The target is a type IV toxin-antitoxin system AbiEi family antitoxin domain-containing protein from the Terrabacteria group.

Target sequence: MEYENKILKLFKNGYLTTKDVTDNNIPRTYLTKLMKENKIERVSRGVYIKKNELVDEFVILQSKSKNAIYSNTTALYLHGFSNRIPIKYDITINSGYNGSLQKEDNVNLFYTKRELLDLGVINYKLDSGNIIRVYDLDKTICDIIKNKRKIDAEIFNKTIREYFYSKKKNTLKLYEYAKKMNIYNKVRDTFEVFG

Starting minibinder: MKNKFRVYRGTLSDENGTTYSIKVYVENGEIISVEVESPGDLPLSILNEIKEILEKNFPDYEFAFAIEKVRLKDGKFKYYLFKFRKKKKQ

Predicted starting complex, target first:
């Protein structure tokens, strides 16, 4: 009972991981006990929700790896750029990743070097109060330009135009990211047609 | 943002270890679809538990089930719940 109550109090943002339990020195067998008592459900490997709760898919998918960052067209959508329907979730993750996100039919994985993974990451608050990790707008535009061949041409062109005229853009950050990603000329050339 | 779209997920397990997956599609604050994935038939007891979950998470809605069953290629079934409406404001 003491460990079960402690686990129930560890739930933050609507979910709990096996790592949360082990980091608090609680035996993992109490997760099994809580499931048998119908108090929690396993929504994916190592990820639990309280019984009778629904959780935002943004939260569930990202909970599968600390290295998973929302990117590309999903990040555009979260920043309010004109991509309204997430048919699939665009997630950037470390090269060499081998895990359950590769098996998700509604996920597009983009791979990057570990040293570039955290570049431009911010916290984004969902309406539920849950916090997810996403690339900021300027990093997202760099990713869109890098991944141009994988992006619908109409979406790409509308995004570049909308960004160029946006008050939200930070040109200094844009080119700092582009330099670190070794795509400075590609980004410059993309925007040269407006100048 | 012109349109806000979210997908909410849940899972149920019965005493035999059978799991049932729930997806609720929401656009601009309105439920547009509710899907349940099951390895077989959907027992009435599980359907009632799903109703309880939906009512807890979407208290502004009333749920009455009109169900369409679709067989998936892997032998599983997808169930669409078609009868839900927002409660009238007082």
């Amino acid at each position: 009972m003491e460990y079960e109550n402690k686990i129930l109090k560890l739930f933050k943002n609507g979910y709990l991981t096996t790592k949360d339990v082990t980091d608090n020195n609680i035996p993992r067998t109490y997760l099994t006990k809580l499931m048998k008592e119908n108090k929690i459900e396993r929504v994916s490997r190592g990820v639990y929700i309280k019984k009778n709760e629904l959780v935002d898919e943004f939260v569930i998918l990202q909970s599968k790896s600390k290295n998973a960052i929302y990117s590309n067209t999903t990040a555009l959508y979260l920043h309010g750029f004109s991509n309204r329907i997430p048919i699939k979730y665009d997630i950037t993750i470390n090269s060499g990743y081998n895990g359950s996100l590769q098996k998700e039919d509604n996920v597009n994985l983009f791979y990057t070097k570990r040293e570039l993974l955290d570049l431009g990451v911010i916290n984004y608050k969902l309406d539920s109060g849950n916090i997810i990790r996403v690339y900021d707008l300027d990093k997202t535009i760099c990713d869109i330009i890098k991944n141009k061949r994988k992006i619908d041409a109409e979406i790409f062109n509308k995004t570049i135009r909308e960004y160029f005229y946006s008050k939200k853009k930070n040109t200094l950050k844009l080119y700092e990211y582009a330099k670190k990603m070794n795509i400075y000329n590609k980004v410059r050339d993309t925007f040269e047609v407006f100048g | 943002m012109k349109n806000k779209f979210r997908v909410y997920r849940g899972t149920l397990s019965d005493e035999n270890g059978t799991t049932y997956s729930i997806k609720v599609y929401v656009e601009n604050g309105e439920i547009i679809s509710v899907e349940v994935e099951s390895p077989g038939d959907l027992p009435l007891s599980i359907l009632n538990e799903i109703k309880e979950i939906l009512e807890k998470n979407f208290p502004d809605y009333e749920f009455a089930f009109a169900i369409e069953k679709v067989r998936l290629k892997d032998g599983k079934f997808k169930y669409y719940l078609f009868k839900f409406r927002k409660k009238k404001k007082q």

All structures and effects on binding are a prediction model's estimates, not measurements.

## Design 1

The starting binder, the first reference, received Leu12→Asn, Lys23→His and Val24→Leu. Lys23 had formed a salt bridge with target Glu57, Leu12 had grazed target Glu41 and Lys51, and Val24 had grazed target Leu54. Predicted binding was much weaker. No reliable binding pose emerged, so the cause remained uncertain, although the shorter, mostly neutral histidine would be a poor partner for Glu57.

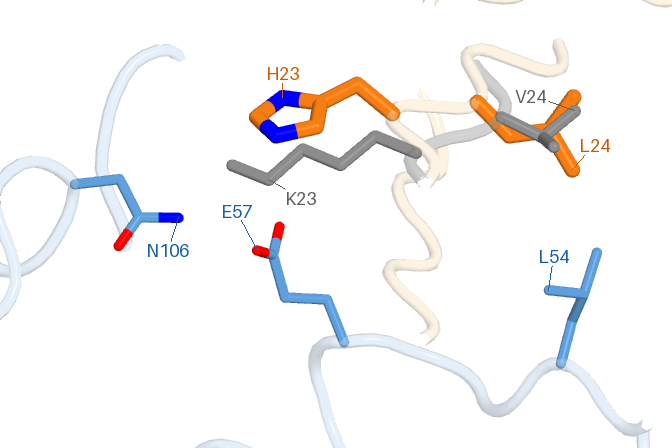
Lys23→His and Val24→Leu, overlaid on the earlier pose near target Leu54, Glu57 and Asn106, with old side chains gray, new ones orange and target residues blue. The close-ups each come from a single predicted structure, whose polar contacts are dashed; the text follows the consensus of the predictions, so the two can differ.

## Design 2

The mutations were Ser13→Thr, Lys23→Arg and Ile32→Lys. Ser13 had hydrogen-bonded to target Glu41 and Lys23 had paired with target Glu57, while Ile32 had no lasting contact. The modelled interface improved, and this design became the reference. Thr13 and Arg23 preserved those interactions, and binder Thr11 now rested against target Arg42. Threonine may have steadied the first strand while retaining a hydroxyl, but no mutation was tested alone.

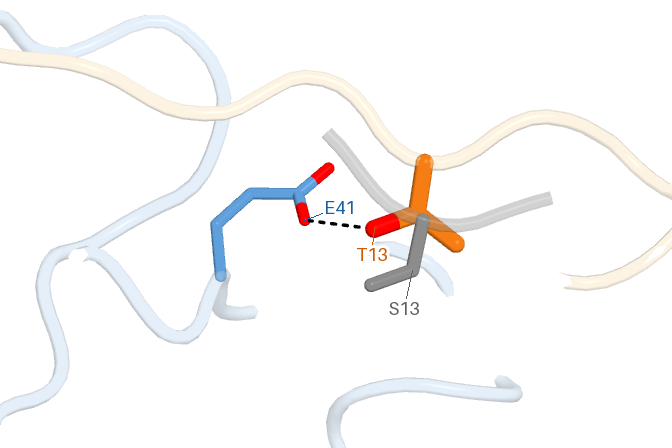
Ser13→Thr beside target Glu41.

## Design 3

Phe5→Ile, Leu12→Ile and Arg23→Ser were combined. Phe5 had contacted target Ile85 and made a backbone hydrogen bond to target Tyr77, Leu12 lay at the interface's edge, and Arg23 paired with target Glu57. The design came out far behind in the prediction. Ile5 kept the backbone bond but lost Ile85, Ser23 could not replace the salt bridge, and binder Arg9 lost a hydrogen bond to the backbone of target Val43. These losses plausibly added up.

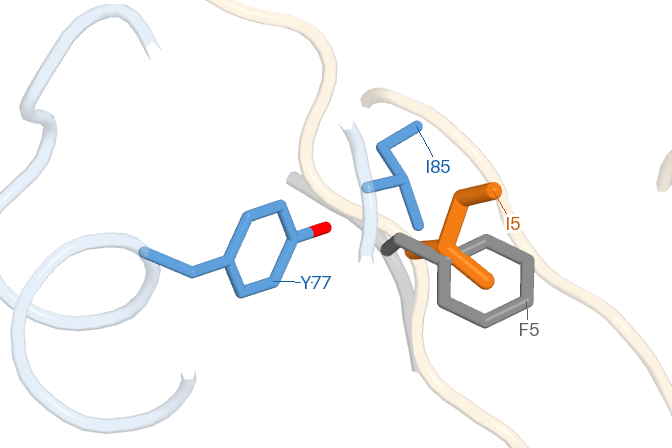
Phe5→Ile near target Tyr77 and Ile85.

## Design 4

This design introduced Thr11→Ala, Ile53→Thr and Arg85→Ala. Thr11 had lain against target Arg42 and hydrogen-bonded to its backbone, Ile53 had contacted target Asn52 and Leu54, and Arg85 had no stable partner. The modelled interaction got stronger, making this the new reference. Ala11 lightly touched target Glu41, Arg42, Val43 and Ile49. Thr53 kept its packing and added a hydrogen bond to Asn52, while binder Glu49 gained a salt bridge with target Lys51. A small residue at position 11 may have let the strand settle better, though its contribution was not isolated.

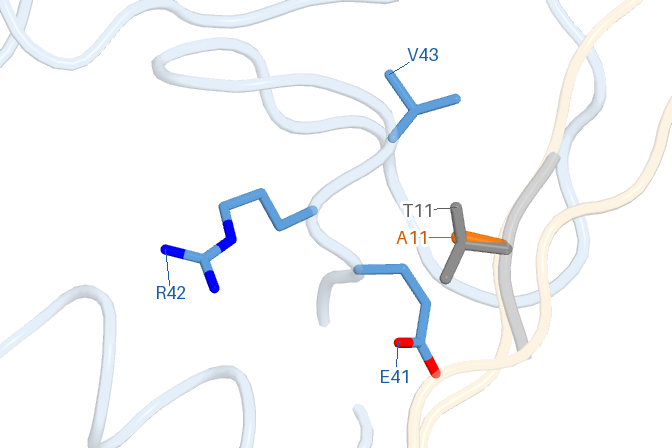
Thr11→Ala beside target Glu41, Arg42 and Val43.

## Design 5

Leu12→Ala accompanied Gly40→Lys and Ala64→Ser. Only Leu12 had touched the target, brushing Glu41 and Lys51. Predicted binding was essentially unchanged, and Design 4 remained the reference. Ala12 still grazed Glu41, while binder Glu49 lay against Lys51 and approached the like-charged Glu41. The leucine side chain apparently contributed little.

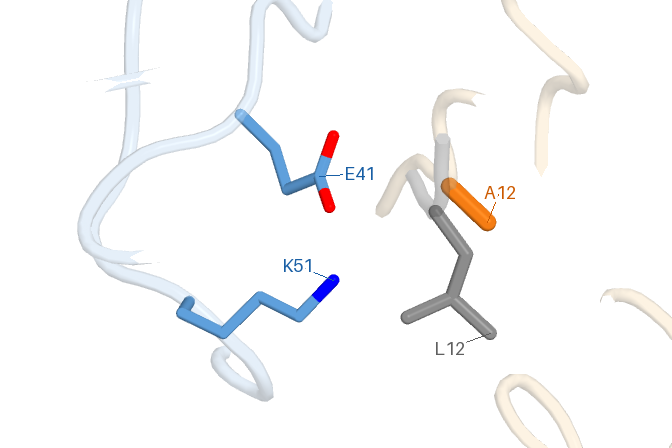
Leu12→Ala near target Glu41 and Lys51.

## Design 6

Arg9→Ile, Ala11→Val and Leu12→Glu altered the first strand. Ala11 and Leu12 had made only light contacts. Arg9 had formed a salt bridge with target Glu57, contacted target Ile60 and hydrogen-bonded to the backbones of target Val43 and Val55. The modelled interface deteriorated. Ile9 kept the packing and the Val55 bond, and both it and Val11 contacted Val43. Glu12 paired with target Lys51 but sat near the negative Glu41, and binder Lys56 lost a salt bridge to target Glu53. Added hydrophobic contact apparently could not replace arginine's polar interactions.

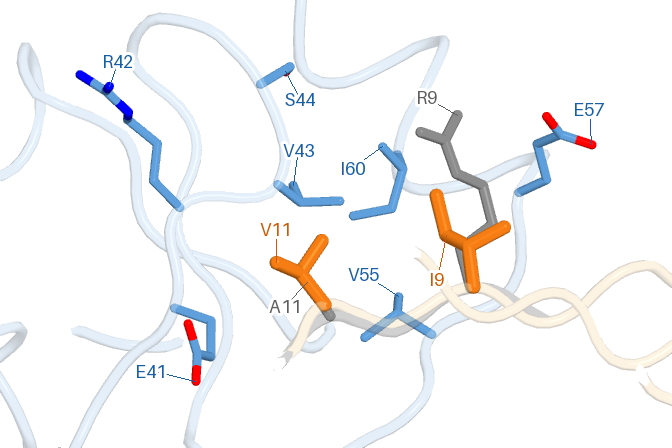
Arg9→Ile and Ala11→Val among target Glu41, Arg42, Val43, Ser44, Val55, Glu57 and Ile60.

## Design 7

The mutations were Lys4→Arg, Val7→Ile and Ala11→Leu. Lys4 had paired with target Asp127, Val7 had contacted target Glu57 and bonded to its backbone, and Ala11 had skimmed the strand around target Val43. Together they were expected to reduce affinity. Arg4 and Ile7 kept the earlier interactions, Ile7 also reached target Tyr89, and Leu11 pressed against Val43. Binder Arg9 gained a salt bridge with target Glu104 but lost its Val43 bond, suggesting that leucine had crowded it aside.

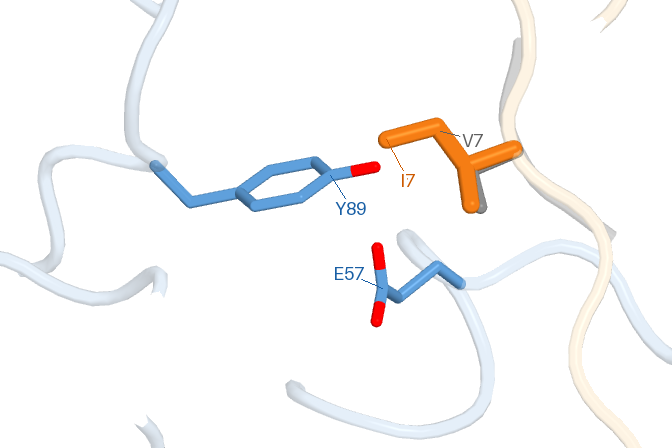
Val7→Ile near target Glu57 and Tyr89.

## Design 8

Asn3→Gln, Phe5→Leu and Thr13→Tyr came next. Asn3 and Phe5 had made backbone hydrogen bonds to target Tyr77, Phe5 also touched target Ile85, and Thr13 bonded to target Glu41 through backbone and side chain. Predicted binding was weaker. Leu5 preserved its contacts, but Gln3 switched to target Tyr124 and binder Lys4 lost target Asp127. Tyr13 reached target Met35 while giving up the side-chain bond to Glu41. Either end of the strand could have accounted for the decline.

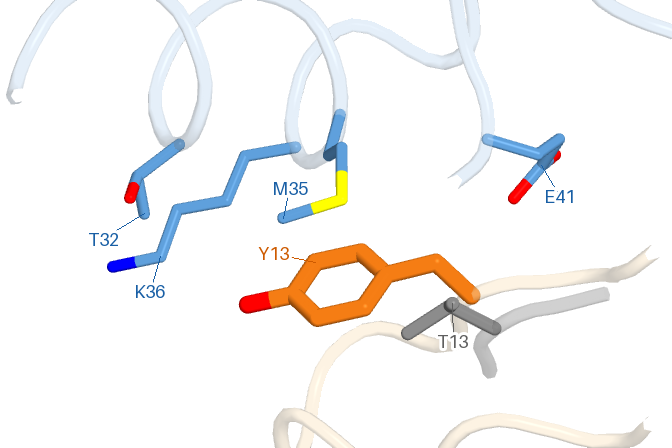
Thr13→Tyr near target Thr32, Met35, Lys36 and Glu41.

## Design 9

Lys2→Arg, Arg9→Ile and Phe58→Ile were tested together. Lys2 had brushed target Gly80 and Asn83, Arg9 had linked target Val43, Val55 and Glu57, and Phe58 had rested on target Leu54. The modelled interaction got weaker. Ile9 again lacked the Glu57 salt bridge and Val43 hydrogen bond, and binder Lys56 again lost target Glu53. Arg2 made no lasting contact, and Ile58 scarcely reached Leu54. The resemblance to Design 6 pointed to the loss of arginine, although reduced packing may also have mattered.

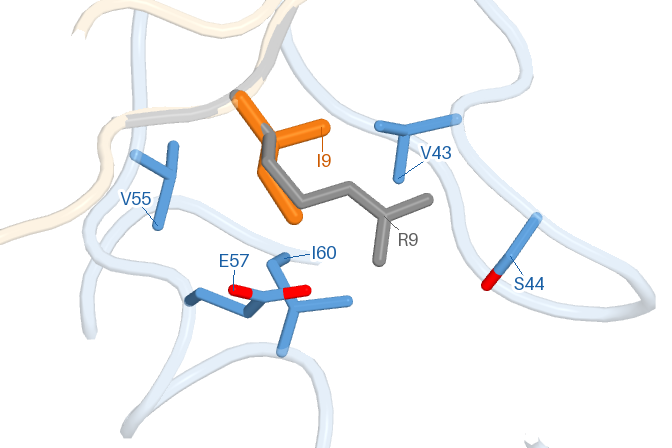
Arg9→Ile among target Val43, Ser44, Val55, Glu57 and Ile60.

## Design 10

Asn3→Pro was combined with two reversions, Arg23→Lys and Thr53→Ile. The old residues had bonded to target Tyr77, Glu57 and Asn52, respectively. The design came out about level with the reference and was not adopted. Pro3 kept the backbone bond and touched target Asn83, and Lys23 kept the salt bridge. Ile53 retained its packing without the hydrogen bond, and binder Lys56 lost target Glu53. Those lost bonds seemed dispensable, unless proline compensated for them.

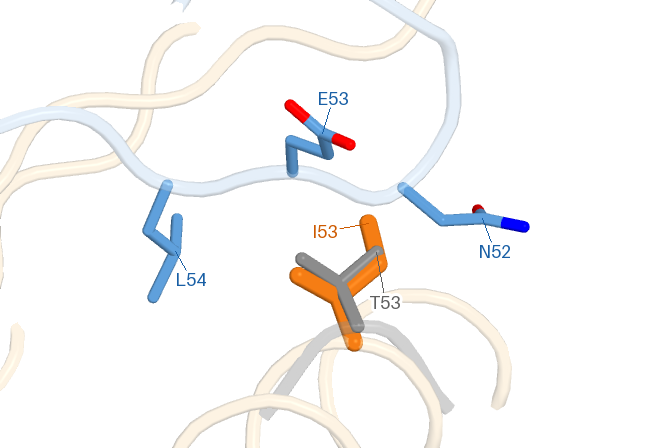
Thr53→Ile near target Asn52, Glu53 and Leu54.

## Design 11

This design carried Met1→Ala, Thr13→Ala and Glu49→Ala. Met1 had grazed target Leu78 and Tyr124, Thr13 had hydrogen-bonded to target Glu41, and Glu49 had paired with target Lys51. It fell behind in the prediction. The alanines lost these interactions, and binder Arg9 exchanged its Val43 hydrogen bond for a salt bridge with target Glu104. Without the Glu41 bonds, the end of the strand was probably less firmly held.

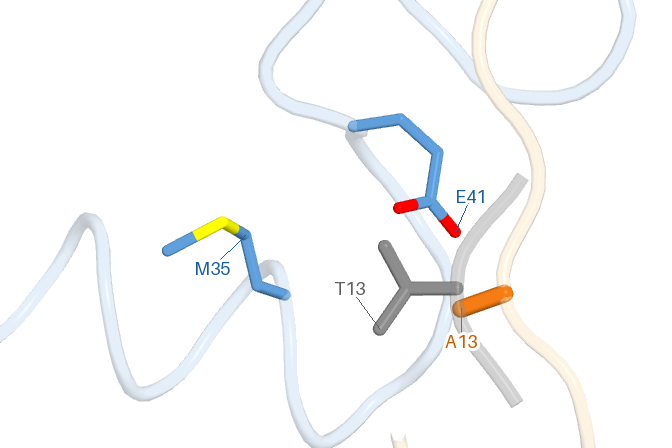
Thr13→Ala near target Met35 and Glu41.

## Design 12

The mutations were Ala11→Pro, Asn57→Gln and Phe58→Met. Ala11 had lain lightly beside target Val43, Asn57 had hydrogen-bonded to the backbones of target Asn52 and Leu54, and Phe58 had contacted Leu54. The modelled interface deteriorated sharply. Pro11 contacted target Ile49, Gln57 retained its bond only to Leu54, and Met58 had no stable contact. Binder Arg9, Glu49 and Thr53 also lost their bonds to target Val43, Lys51 and Asn52, respectively, despite new polar contacts elsewhere. Proline may have distorted the strand while the other mutations loosened the helix's hold.

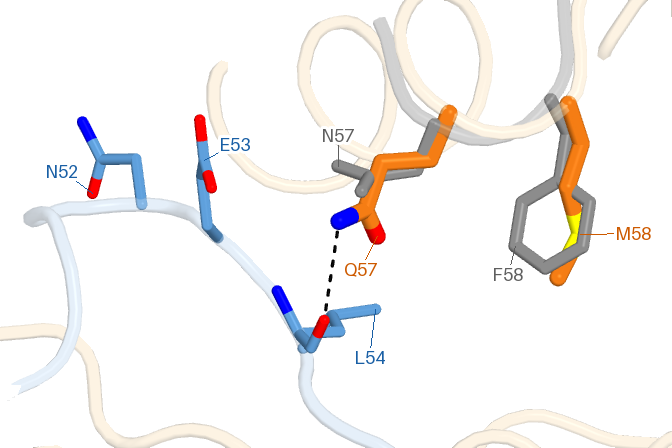
Asn57→Gln and Phe58→Met near target Asn52, Glu53 and Leu54.

## Design 13

Asn3→Asp, Ala11→Leu and Glu27→Arg were introduced. Asn3 had bonded to target Tyr77, while Ala11 and Glu27 had lightly touched the target around Val43 and at Ile85, respectively. The combination was expected to reduce affinity. Asp3 kept its bond, Arg27 lay against Ile85, and Leu11 contacted target Arg42 and Val43. Binder Lys4 lost packing against target Asp127. As in Design 7, binder Arg9 shifted from Val43 to target Glu104, again suggesting crowding by leucine.

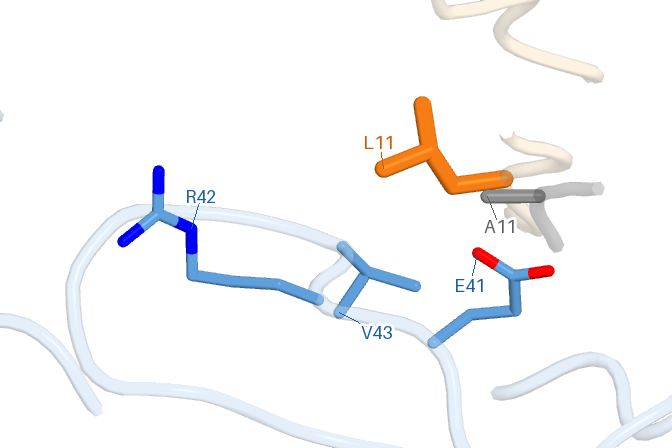
Ala11→Leu beside target Glu41, Arg42 and Val43.

## Design 14

Asn3→Ser joined Leu12→Ala and Tyr79→Phe. Asn3 had made a backbone bond to target Tyr77, Leu12 was peripheral, and Tyr79 had no persistent contact. The modelled interaction stayed about as strong, and the reference stood. Ser3 kept the bond, as expected for one made through the backbone, and Ala12 behaved as in Design 5.

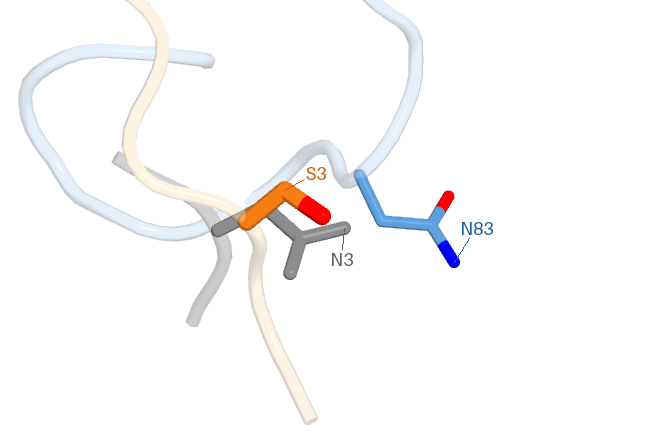
Asn3→Ser near target Asn83.

## Design 15

Glu49→Gln was combined with Ala64→Ser and Asp74→Ser. Only Glu49 had engaged the target, through its salt bridge with Lys51. Predicted binding held steady, leaving the reference in place. Gln49 merely brushed Lys51 and neither serine made a lasting contact, so that salt bridge appeared to add little.

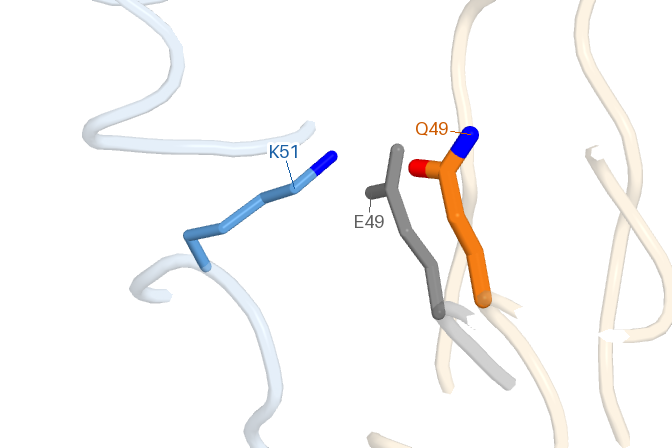
Glu49→Gln near target Lys51.

## Final design and preferred features

Design 4 was the best overall, with a confidently modelled interface and stronger predicted binding than the start. It carried Thr11→Ala, Ser13→Thr, Lys23→Arg, Ile32→Lys, Ile53→Thr and Arg85→Ala.

Final sequence: MKNKFRVYRGALTDENGTTYSIRVYVENGEIKSVEVESPGDLPLSILNEIKETLEKNFPDYEFAFAIEKVRLKDGKFKYYLFKFAKKKKQ

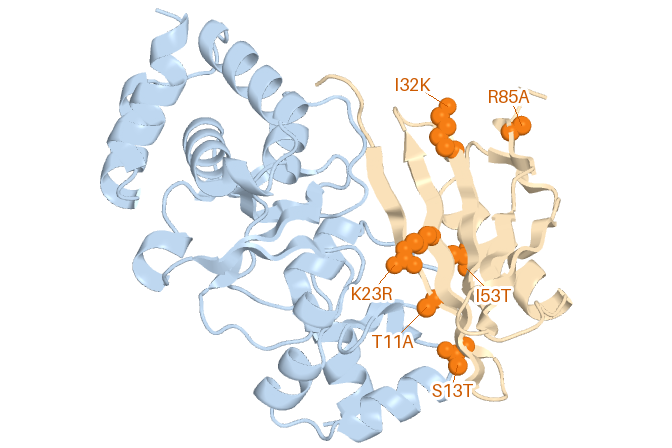
The final complex, with the target pale blue, the binder pale orange and side chains that differ from the start as orange spheres.

The predictions favored a first binder strand paired with the target's backbone, through Val7 with Glu57 and Arg9 with Val55. Along it, they favored arginine at 9 to reach target Glu57 and Val43, a small residue at 11, and a small hydroxyl-bearing residue at 13 for target Glu41. The strand's beginning was held by a positive residue at 4 facing target Asp127, Phe5 against target Ile85, and the unvaried Arg6 paired with target Asp56.

Beyond that strand, the predictions favored lysine or arginine at binder position 23 for target Glu57. They also favored Asn57 bonded to the target's backbone at Asn52 and Leu54, with Phe58 resting on Leu54. Binder position 53 accepted threonine or isoleucine, and positions 3, 12 and 49 tolerated some substitutions.

Because mutations always came in groups, these preferences remained inferences. The changes to avoid, by prediction, were bulk or proline at binder position 11, loss of the positive charge at 9 or 23, and trading well-placed hydrogen bonds for extra hydrophobic contact.